# A nanobody against ribosomal protein L7Ae

The nanobody covered a patch on the 50S ribosomal protein L7Ae of Acidaminococcus made up of an exposed strand edge, the helix and loop leading into it, the C-terminal helix and both ends of the chain. All structures and binding effects described here came from computation, not from experiment.

Target sequence: MKTDEQLYFALGLAQKAGKTASGDMAVSEALKKGMGCYAVLAEDAAPRTVEKVVALCKETHVPFTKRLTAARLGQALGKAPRAAVVLLDKNFMKMMI

Starting nanobody: QVQLVESGGGLVQAGDSLRLSCAASGRTSSVNIMAWFRQAPGKEREFVAAIILKIEFPYYADSVRGRFTISKDNAKNTVNLRMNSLKSEDTAIYYCAAMEDHDVDLMPKPEKYDYWGQGTQVTVSS

Folding the sequences together gives this model.
Amino acid sequence: MKTDEQLYFALGLAQKAGKTASGDMAVSEALKKGMGCYAVLAEDAAPRTVEKVVALCKETHVPFTKRLTAARLGQALGKAPRAAVVLLDKNFMKMMI
Amino acid sequence: QVQLVESGGGLVQAGDSLRLSCAASGRTSSVNIMAWFRQAPGKEREFVAAIILKIEFPYYADSVRGRFTISKDNAKNTVNLRMNSLKSEDTAIYYCAAMEDHDVDLMPKPEKYDYWGQGTQVTVSS
């Protein structure tokens, strides 16, 4: 597995490329529409949020990881804390796994 | 409900290449990650490579990265491991494994795999 710092950097690049979805509605929409290829859940996300996102990943066959805090996920995207981020382009996964 | 059958093992010389195949049958639609593990005599089973099937994304152990390639053949419902530049330390029984879970952090963890093949022997002589 890549390090947390490598994951953080890669999320920033994916965001600059417009290839992320974050926030409760955007994550759910991306997964349901089959647009997501990889999901990153914050390690400190609330259990109900984790359960919801994991269930949706399983239903839509999207791989996931639980890494970084919500604050760090938000920081990588230039946003407020985020419980989950979905990647929209699998090319960024090479920098994260 | 998923059966895995490995093939392609054998005796080769150091520096040679070898291709392993894993044929999956049964309720294969429930499988999300397939992997190769190996076990040398007196050692624990170790992770070699995995592939996330839906997006065909490969992941490798450091010891094989750059030498081994894992791939999926959709037409034959098989996963292959092409092993180049083989070394004596690659000698082991190679096992195919399949996991229903989608958590990629589990890929190197043999206890998290739901289905296992019987193994195929690879022997690399110097």

Residues are numbered sequentially along each chain, not by an antibody scheme. At the start, the binder's CDR3 lay along the target strand at Phe64 and Thr65, CDR2 stretched from His61 across the C-terminal helix to Met1, and CDR1 met His61. Each variant was made from the running best and compared with it.

## The strand edge and the N-terminus

When D105L was introduced in CDR3, the predicted verdict for binding was impairment. The binder's Asp105 had hydrogen-bonded to the target's Thr65, whereas leucine rested against Met1 and Arg67. Next door, the binder's Val104 traded the target's Pro63 for Ile97. The new nonpolar contacts apparently did not repay the loss of a polar bond, and aspartate stayed.

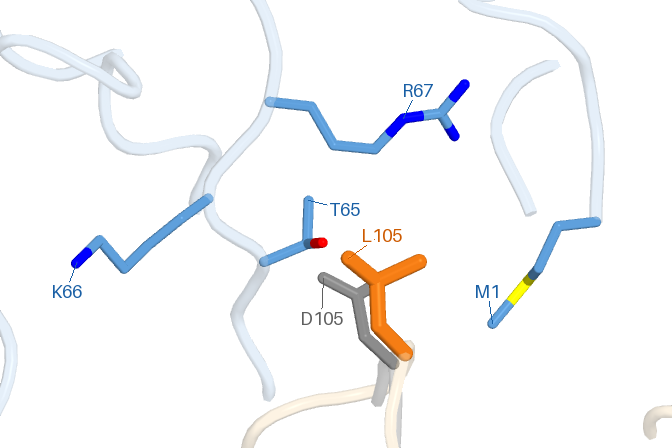
D105L is shown beside the target's Met1, Thr65, Lys66 and Arg67, with the old side chain gray, the new one orange and target residues blue. Only one of the repeated predictions is pictured each time, with dashes for its possible hydrogen bonds; the text counts only contacts that most of the models share.

K54H and Y59F, made together in CDR2, seemed to help predicted binding, and this variant became the running best. His54 still lay against the target's His61 but lacked the lysine's hydrogen bond to the Thr60 backbone. Phe59 kept the tyrosine's contacts with the target's Met1 and Ile97, minus the bond to the Met1 backbone. The binder's Val104 also lost touch with Met1 and Pro63. These losses did not explain the gain, and neither substitution could be credited from this variant alone.

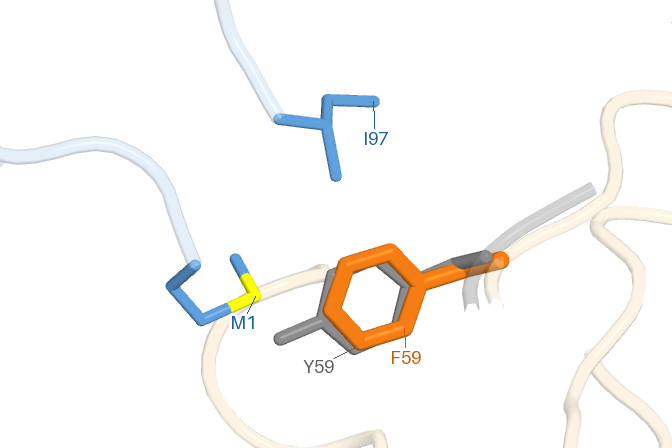
Y59F is shown with the target's Met1 and Ile97.

With V104R and D105E applied to CDR3, predicted binding went down sharply, and the nanobody could not be placed reliably on the target. Val104 had sat against the target's Tyr38 and paired backbone to backbone with Phe64, while Asp105 held Thr65. Longer, charged side chains may not fit so close to a paired strand, though their separate effects were unknown.

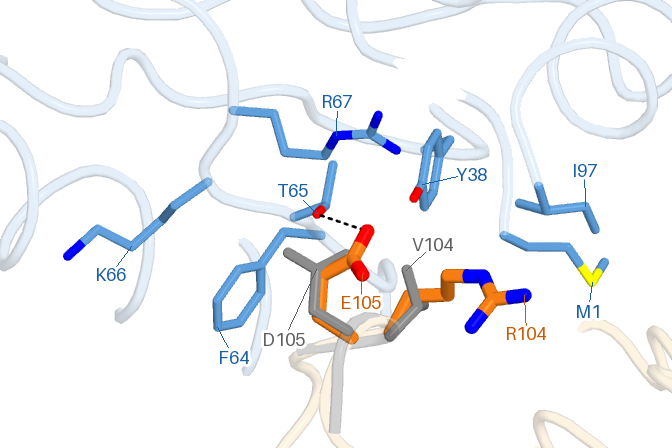
V104R and D105E are shown with target residues including Tyr38, Phe64, Thr65 and Arg67.

## Around the target's His61 and Met1

N32H, in CDR1, improved modelled binding and was carried forward. The binder's Asn32 had hydrogen-bonded to the target's His61 in the starting design but only grazed it in the running best. Histidine settled against that residue, probably because a flat ring offers another ring more surface than a small amide does.

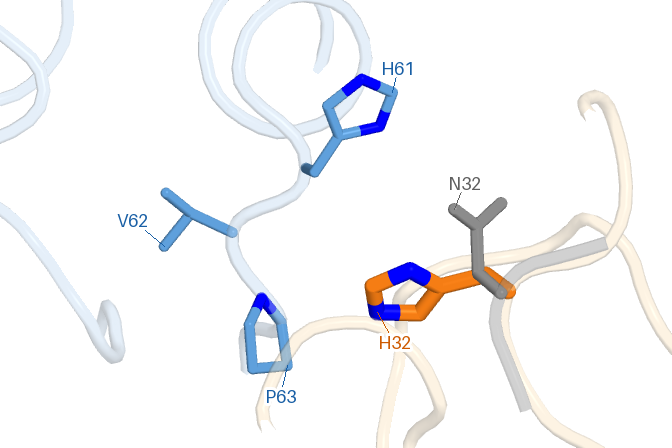
N32H is shown with the target's His61, Val62 and Pro63.

For M107I, in CDR3, the computed verdict was weaker binding. The binder's Met107 had brushed the target's Met1 and Ile97, and isoleucine made no lasting contact. The long, flexible methionine may have reached a rim that the shorter, branched side chain could not, although such light contacts gave only a thin explanation.

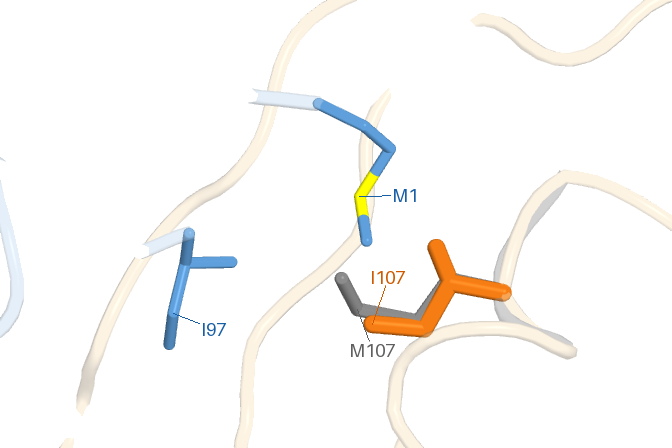
M107I is shown with the target's Met1 and Ile97.

D105G appeared to hurt predicted binding badly. Glycine lost the hydrogen bond to the target's Thr65 and only skimmed that residue and Met1. Elsewhere, the binder's Val104 picked up Ile97, while its His32 came away from His61. Besides removing the carboxylate, glycine may have loosened CDR3 where it paired with the target strand.

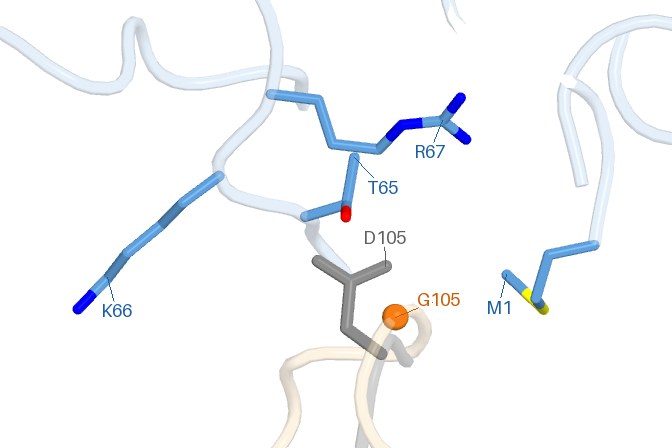
D105G is shown with the target's Met1, Thr65, Lys66 and Arg67.

## The C-terminal helix and the Phe64 strand

When F57A was applied to CDR2, expected binding fell steeply. The binder's Phe57 had lain across Met93, Lys94 and Ile97 at the target's C-terminal end, and alanine held none of them. A new contact between the binder's Ile55 and the target's Lys90 did not compensate. The ring seemed to be a hydrophobic anchor that a methyl group was too small to replace.

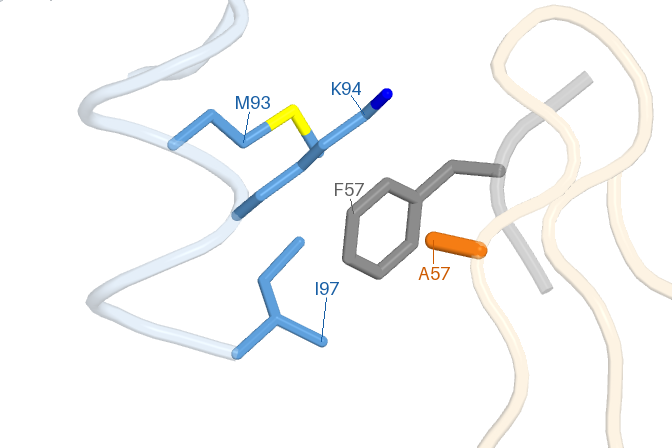
F57A is shown with the target's Met93, Lys94 and Ile97.

H102Y, in CDR3, worsened computed binding. Tyrosine kept the histidine's contacts with the target's Lys58, His61 and Phe64, including the backbone pairing, and added contact with Pro63 and a hydrogen bond to His61. However, the binder's His32 lost its hold on His61. The larger ring may have crowded out CDR1, gaining contacts at another loop's expense.

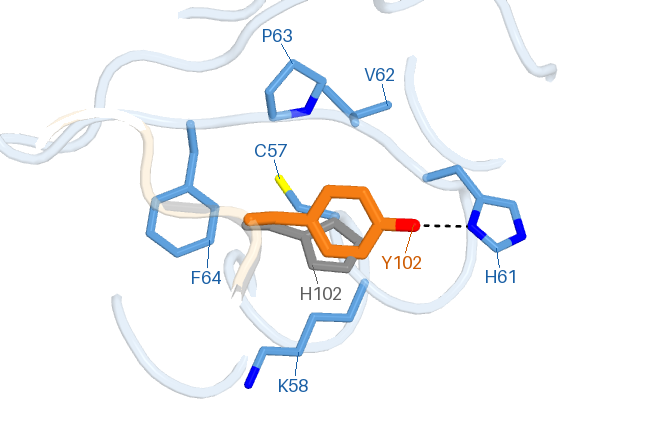
H102Y is shown with target residues including Lys58, His61, Pro63 and Phe64.

With D101L and D105N introduced together, the predicted verdict was severe impairment. Leucine gave up the faint contact between the binder's Asp101 and the target's Phe64, while Asn105 kept the hydrogen bond to Thr65. So small a change in contacts did not account for the drop. Removing two negative charges near a surface bearing Lys58, Lys66 and Arg67 was one possible cause.

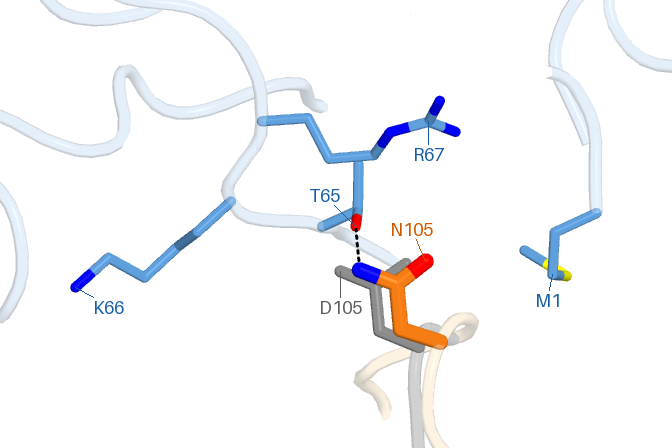
D105N is shown with the target's Met1, Thr65, Lys66 and Arg67.

The pair H32T and V104W seemed to do great harm to modelled binding, leaving no dependable arrangement of the complex. In the running best, His32 had met the target's His61, and Val104 had fitted against Tyr38 while pairing with Phe64. Threonine may have been too short for the first role, tryptophan too bulky for the second, or both.

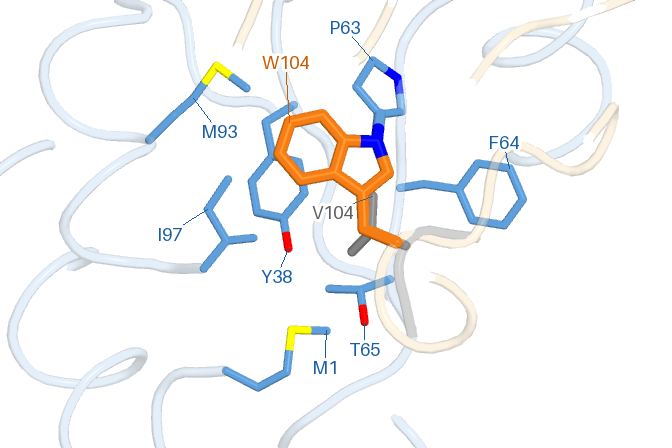
V104W is shown with target residues including Tyr38, Pro63, Phe64 and Ile97.

## The CDR2 face and the CDR3 flank

Once I55Q was applied to CDR2, predicted binding went up, and the variant became the running best. Ile55 had leaned only on the target's Met93. Glutamine kept that contact, reached Pro63 and hydrogen-bonded to the His61 backbone, while its own backbone regained a bond to Lys90 seen in the starting design. It probably suited the spot because its methylene groups can lie on nonpolar surface while its amide meets exposed backbone.

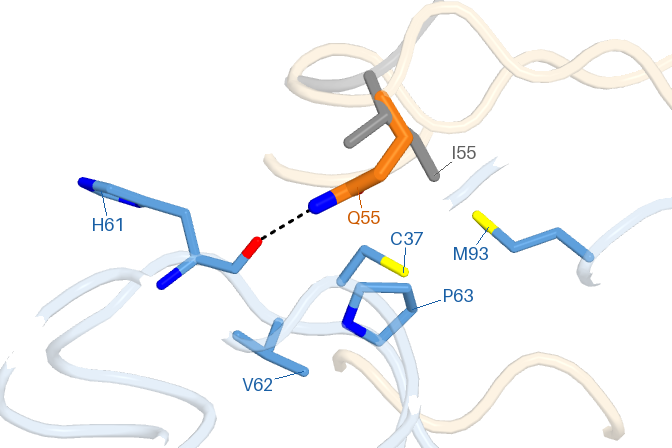
I55Q is shown with target residues including His61, Pro63 and Met93.

F59Y combined with D101S left computed binding about where it was, and neither was adopted. Tyr59 restored the hydrogen bond to the backbone of the target's Met1 and still touched Met1 and Ile97. Ser101 lost a glancing contact with Phe64. The binder's Asp105 also settled against Thr65 and bonded to the Lys66 backbone, but the extra bonds brought no evident net benefit.

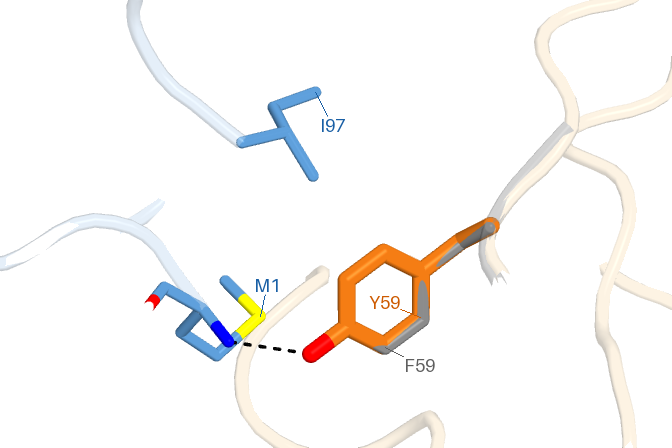
F59Y is shown with the target's Met1 and Ile97.

For F57W, the predicted verdict was a large loss of binding. Tryptophan stayed on the target's Met93 and Lys94 and added Lys90, but lost the phenylalanine's contact with Ile97. The larger ring apparently sat differently along the helix, which suggested that shape mattered here and being aromatic was not enough.

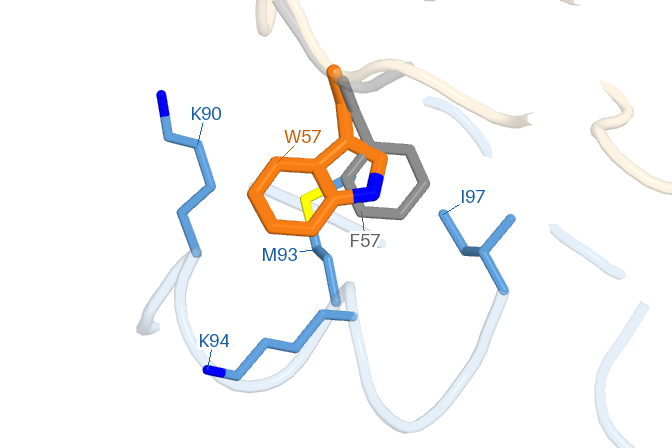
F57W is shown with the target's Lys90, Met93, Lys94 and Ile97.

I52V in CDR2, together with D105W in CDR3, looked very damaging to expected binding. Valine touched the target's Pro63, as isoleucine had. Trp105 exchanged the Thr65 hydrogen bond for contact with Met1 and Arg67, and the binder's Val104 gained Ile97. The resemblance to D105L pointed toward position 105, but a cost from I52V could not be excluded.

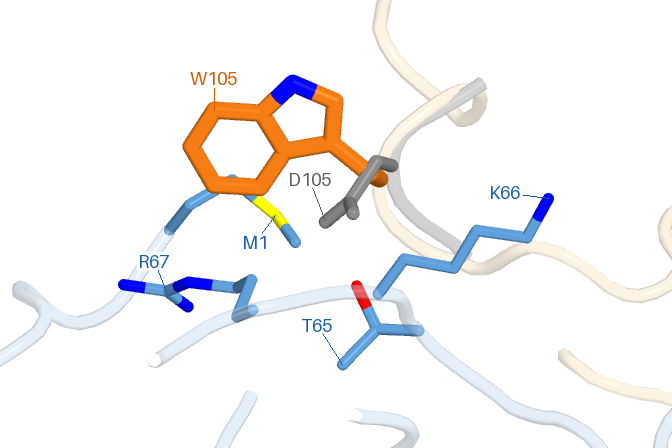
D105W is shown with the target's Met1, Thr65, Lys66 and Arg67.

With F57L in the binder, modelled binding went down. Like tryptophan, leucine touched the target's Lys90, Met93 and Lys94 and missed Ile97. Added contacts from the binder's Asp105 to Thr65 and the Lys66 backbone did not make up the difference. Each replacement of Phe57 had lost Ile97, which suggested that reaching it was part of the ring's value.

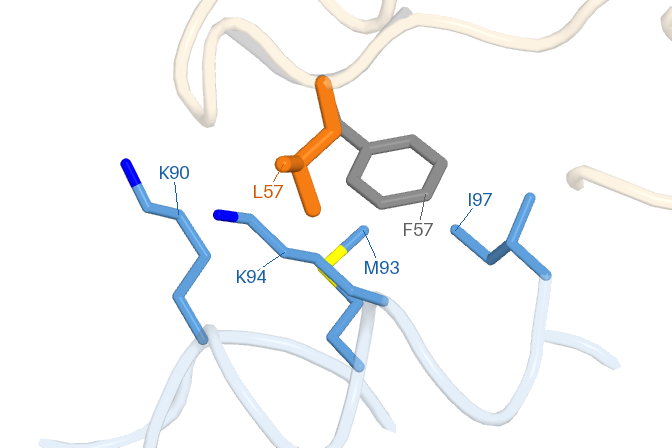
F57L is shown with the target's Lys90, Met93, Lys94 and Ile97.

F59Y on its own left predicted binding essentially unchanged, so phenylalanine stayed. Both rings lay against the target's Met1 and Ile97, and tyrosine added its bond to the Met1 backbone. That bond may only have replaced one the hydroxyl would otherwise make with water. The result hinted that K54H had driven the earlier paired gain, although the surrounding design had since changed.

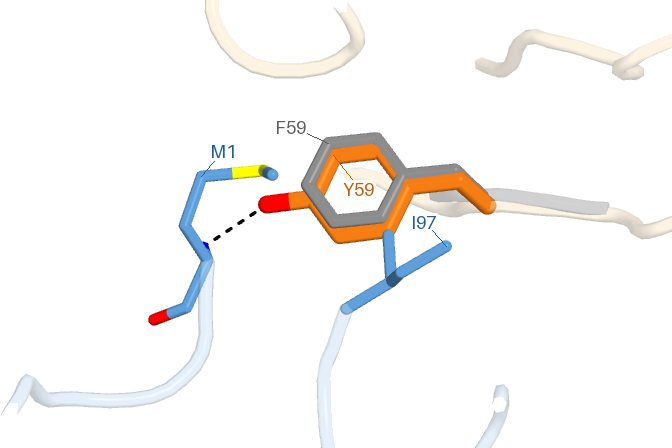
F59Y is shown beside the target's Met1 and Ile97.

When D101N and D103S were introduced in CDR3, the computed verdict was no appreciable change, and the running best stood. Like the aspartates before them, Asn101 grazed the target's Phe64 and Ser103 rested on it. The binder's Val104 and Asp105 gained contact with Thr65, and Asp105 bonded to the Lys66 backbone. Negative charge at 101 and 103 thus seemed dispensable, making Leu101 or Asn105 itself a likelier cause of the earlier drop than charge loss at 101.

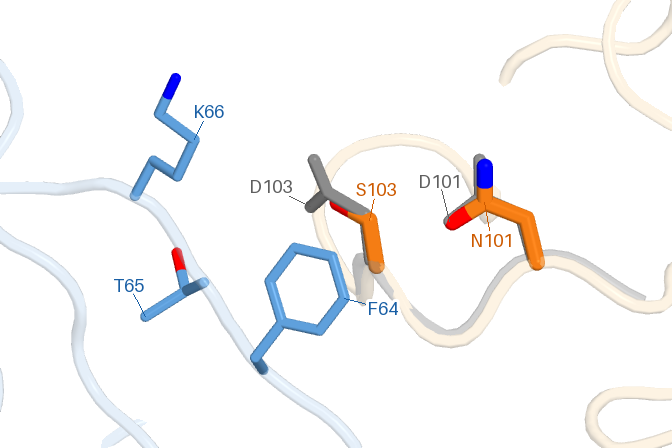
D101N and D103S are shown with the target's Phe64, Thr65 and Lys66.

## The interface as a whole

The best design overall carried N32H, K54H, I55Q and Y59F. It was predicted to bind far better than the starting nanobody, and its interface was modelled with confidence.

Final sequence: QVQLVESGGGLVQAGDSLRLSCAASGRTSSVHIMAWFRQAPGKEREFVAAIILHQEFPFYADSVRGRFTISKDNAKNTVNLRMNSLKSEDTAIYYCAAMEDHDVDLMPKPEKYDYWGQGTQVTVSS

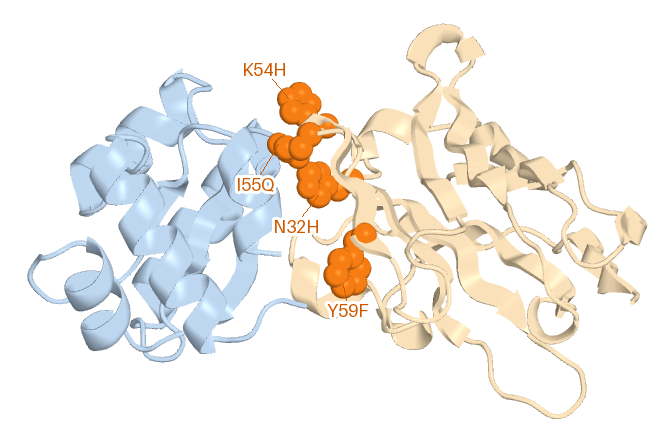
The final complex is shown with the target pale blue, the binder pale orange and the side chains that differ from the start as orange spheres.

Along the target strand, the predictions favored a CDR3 in which His102 and a compact Val104 paired with the Phe64 backbone and Asp105 hydrogen-bonded to Thr65. On the nonpolar patch at the target's chain ends, they favored phenylalanine at binder position 57, spanning Met93, Lys94 and Ile97, with either phenylalanine or tyrosine at 59. The target's His61 loop offered room for gains, and the preferred binder residues there were histidine at 32, glutamine at 55 and, less certainly, histidine at 54. Positions 101 and 103 accepted small polar side chains.

The predictions argued against resizing Phe57, putting tyrosine at 102, swapping Met107 for isoleucine or replacing Asp105. Large side chains at 104 also looked risky, though they were tried only alongside other substitutions. Extra contacts were a poor guide by themselves, especially when they came at the cost of an existing hold on the target's His61, Thr65 or Ile97.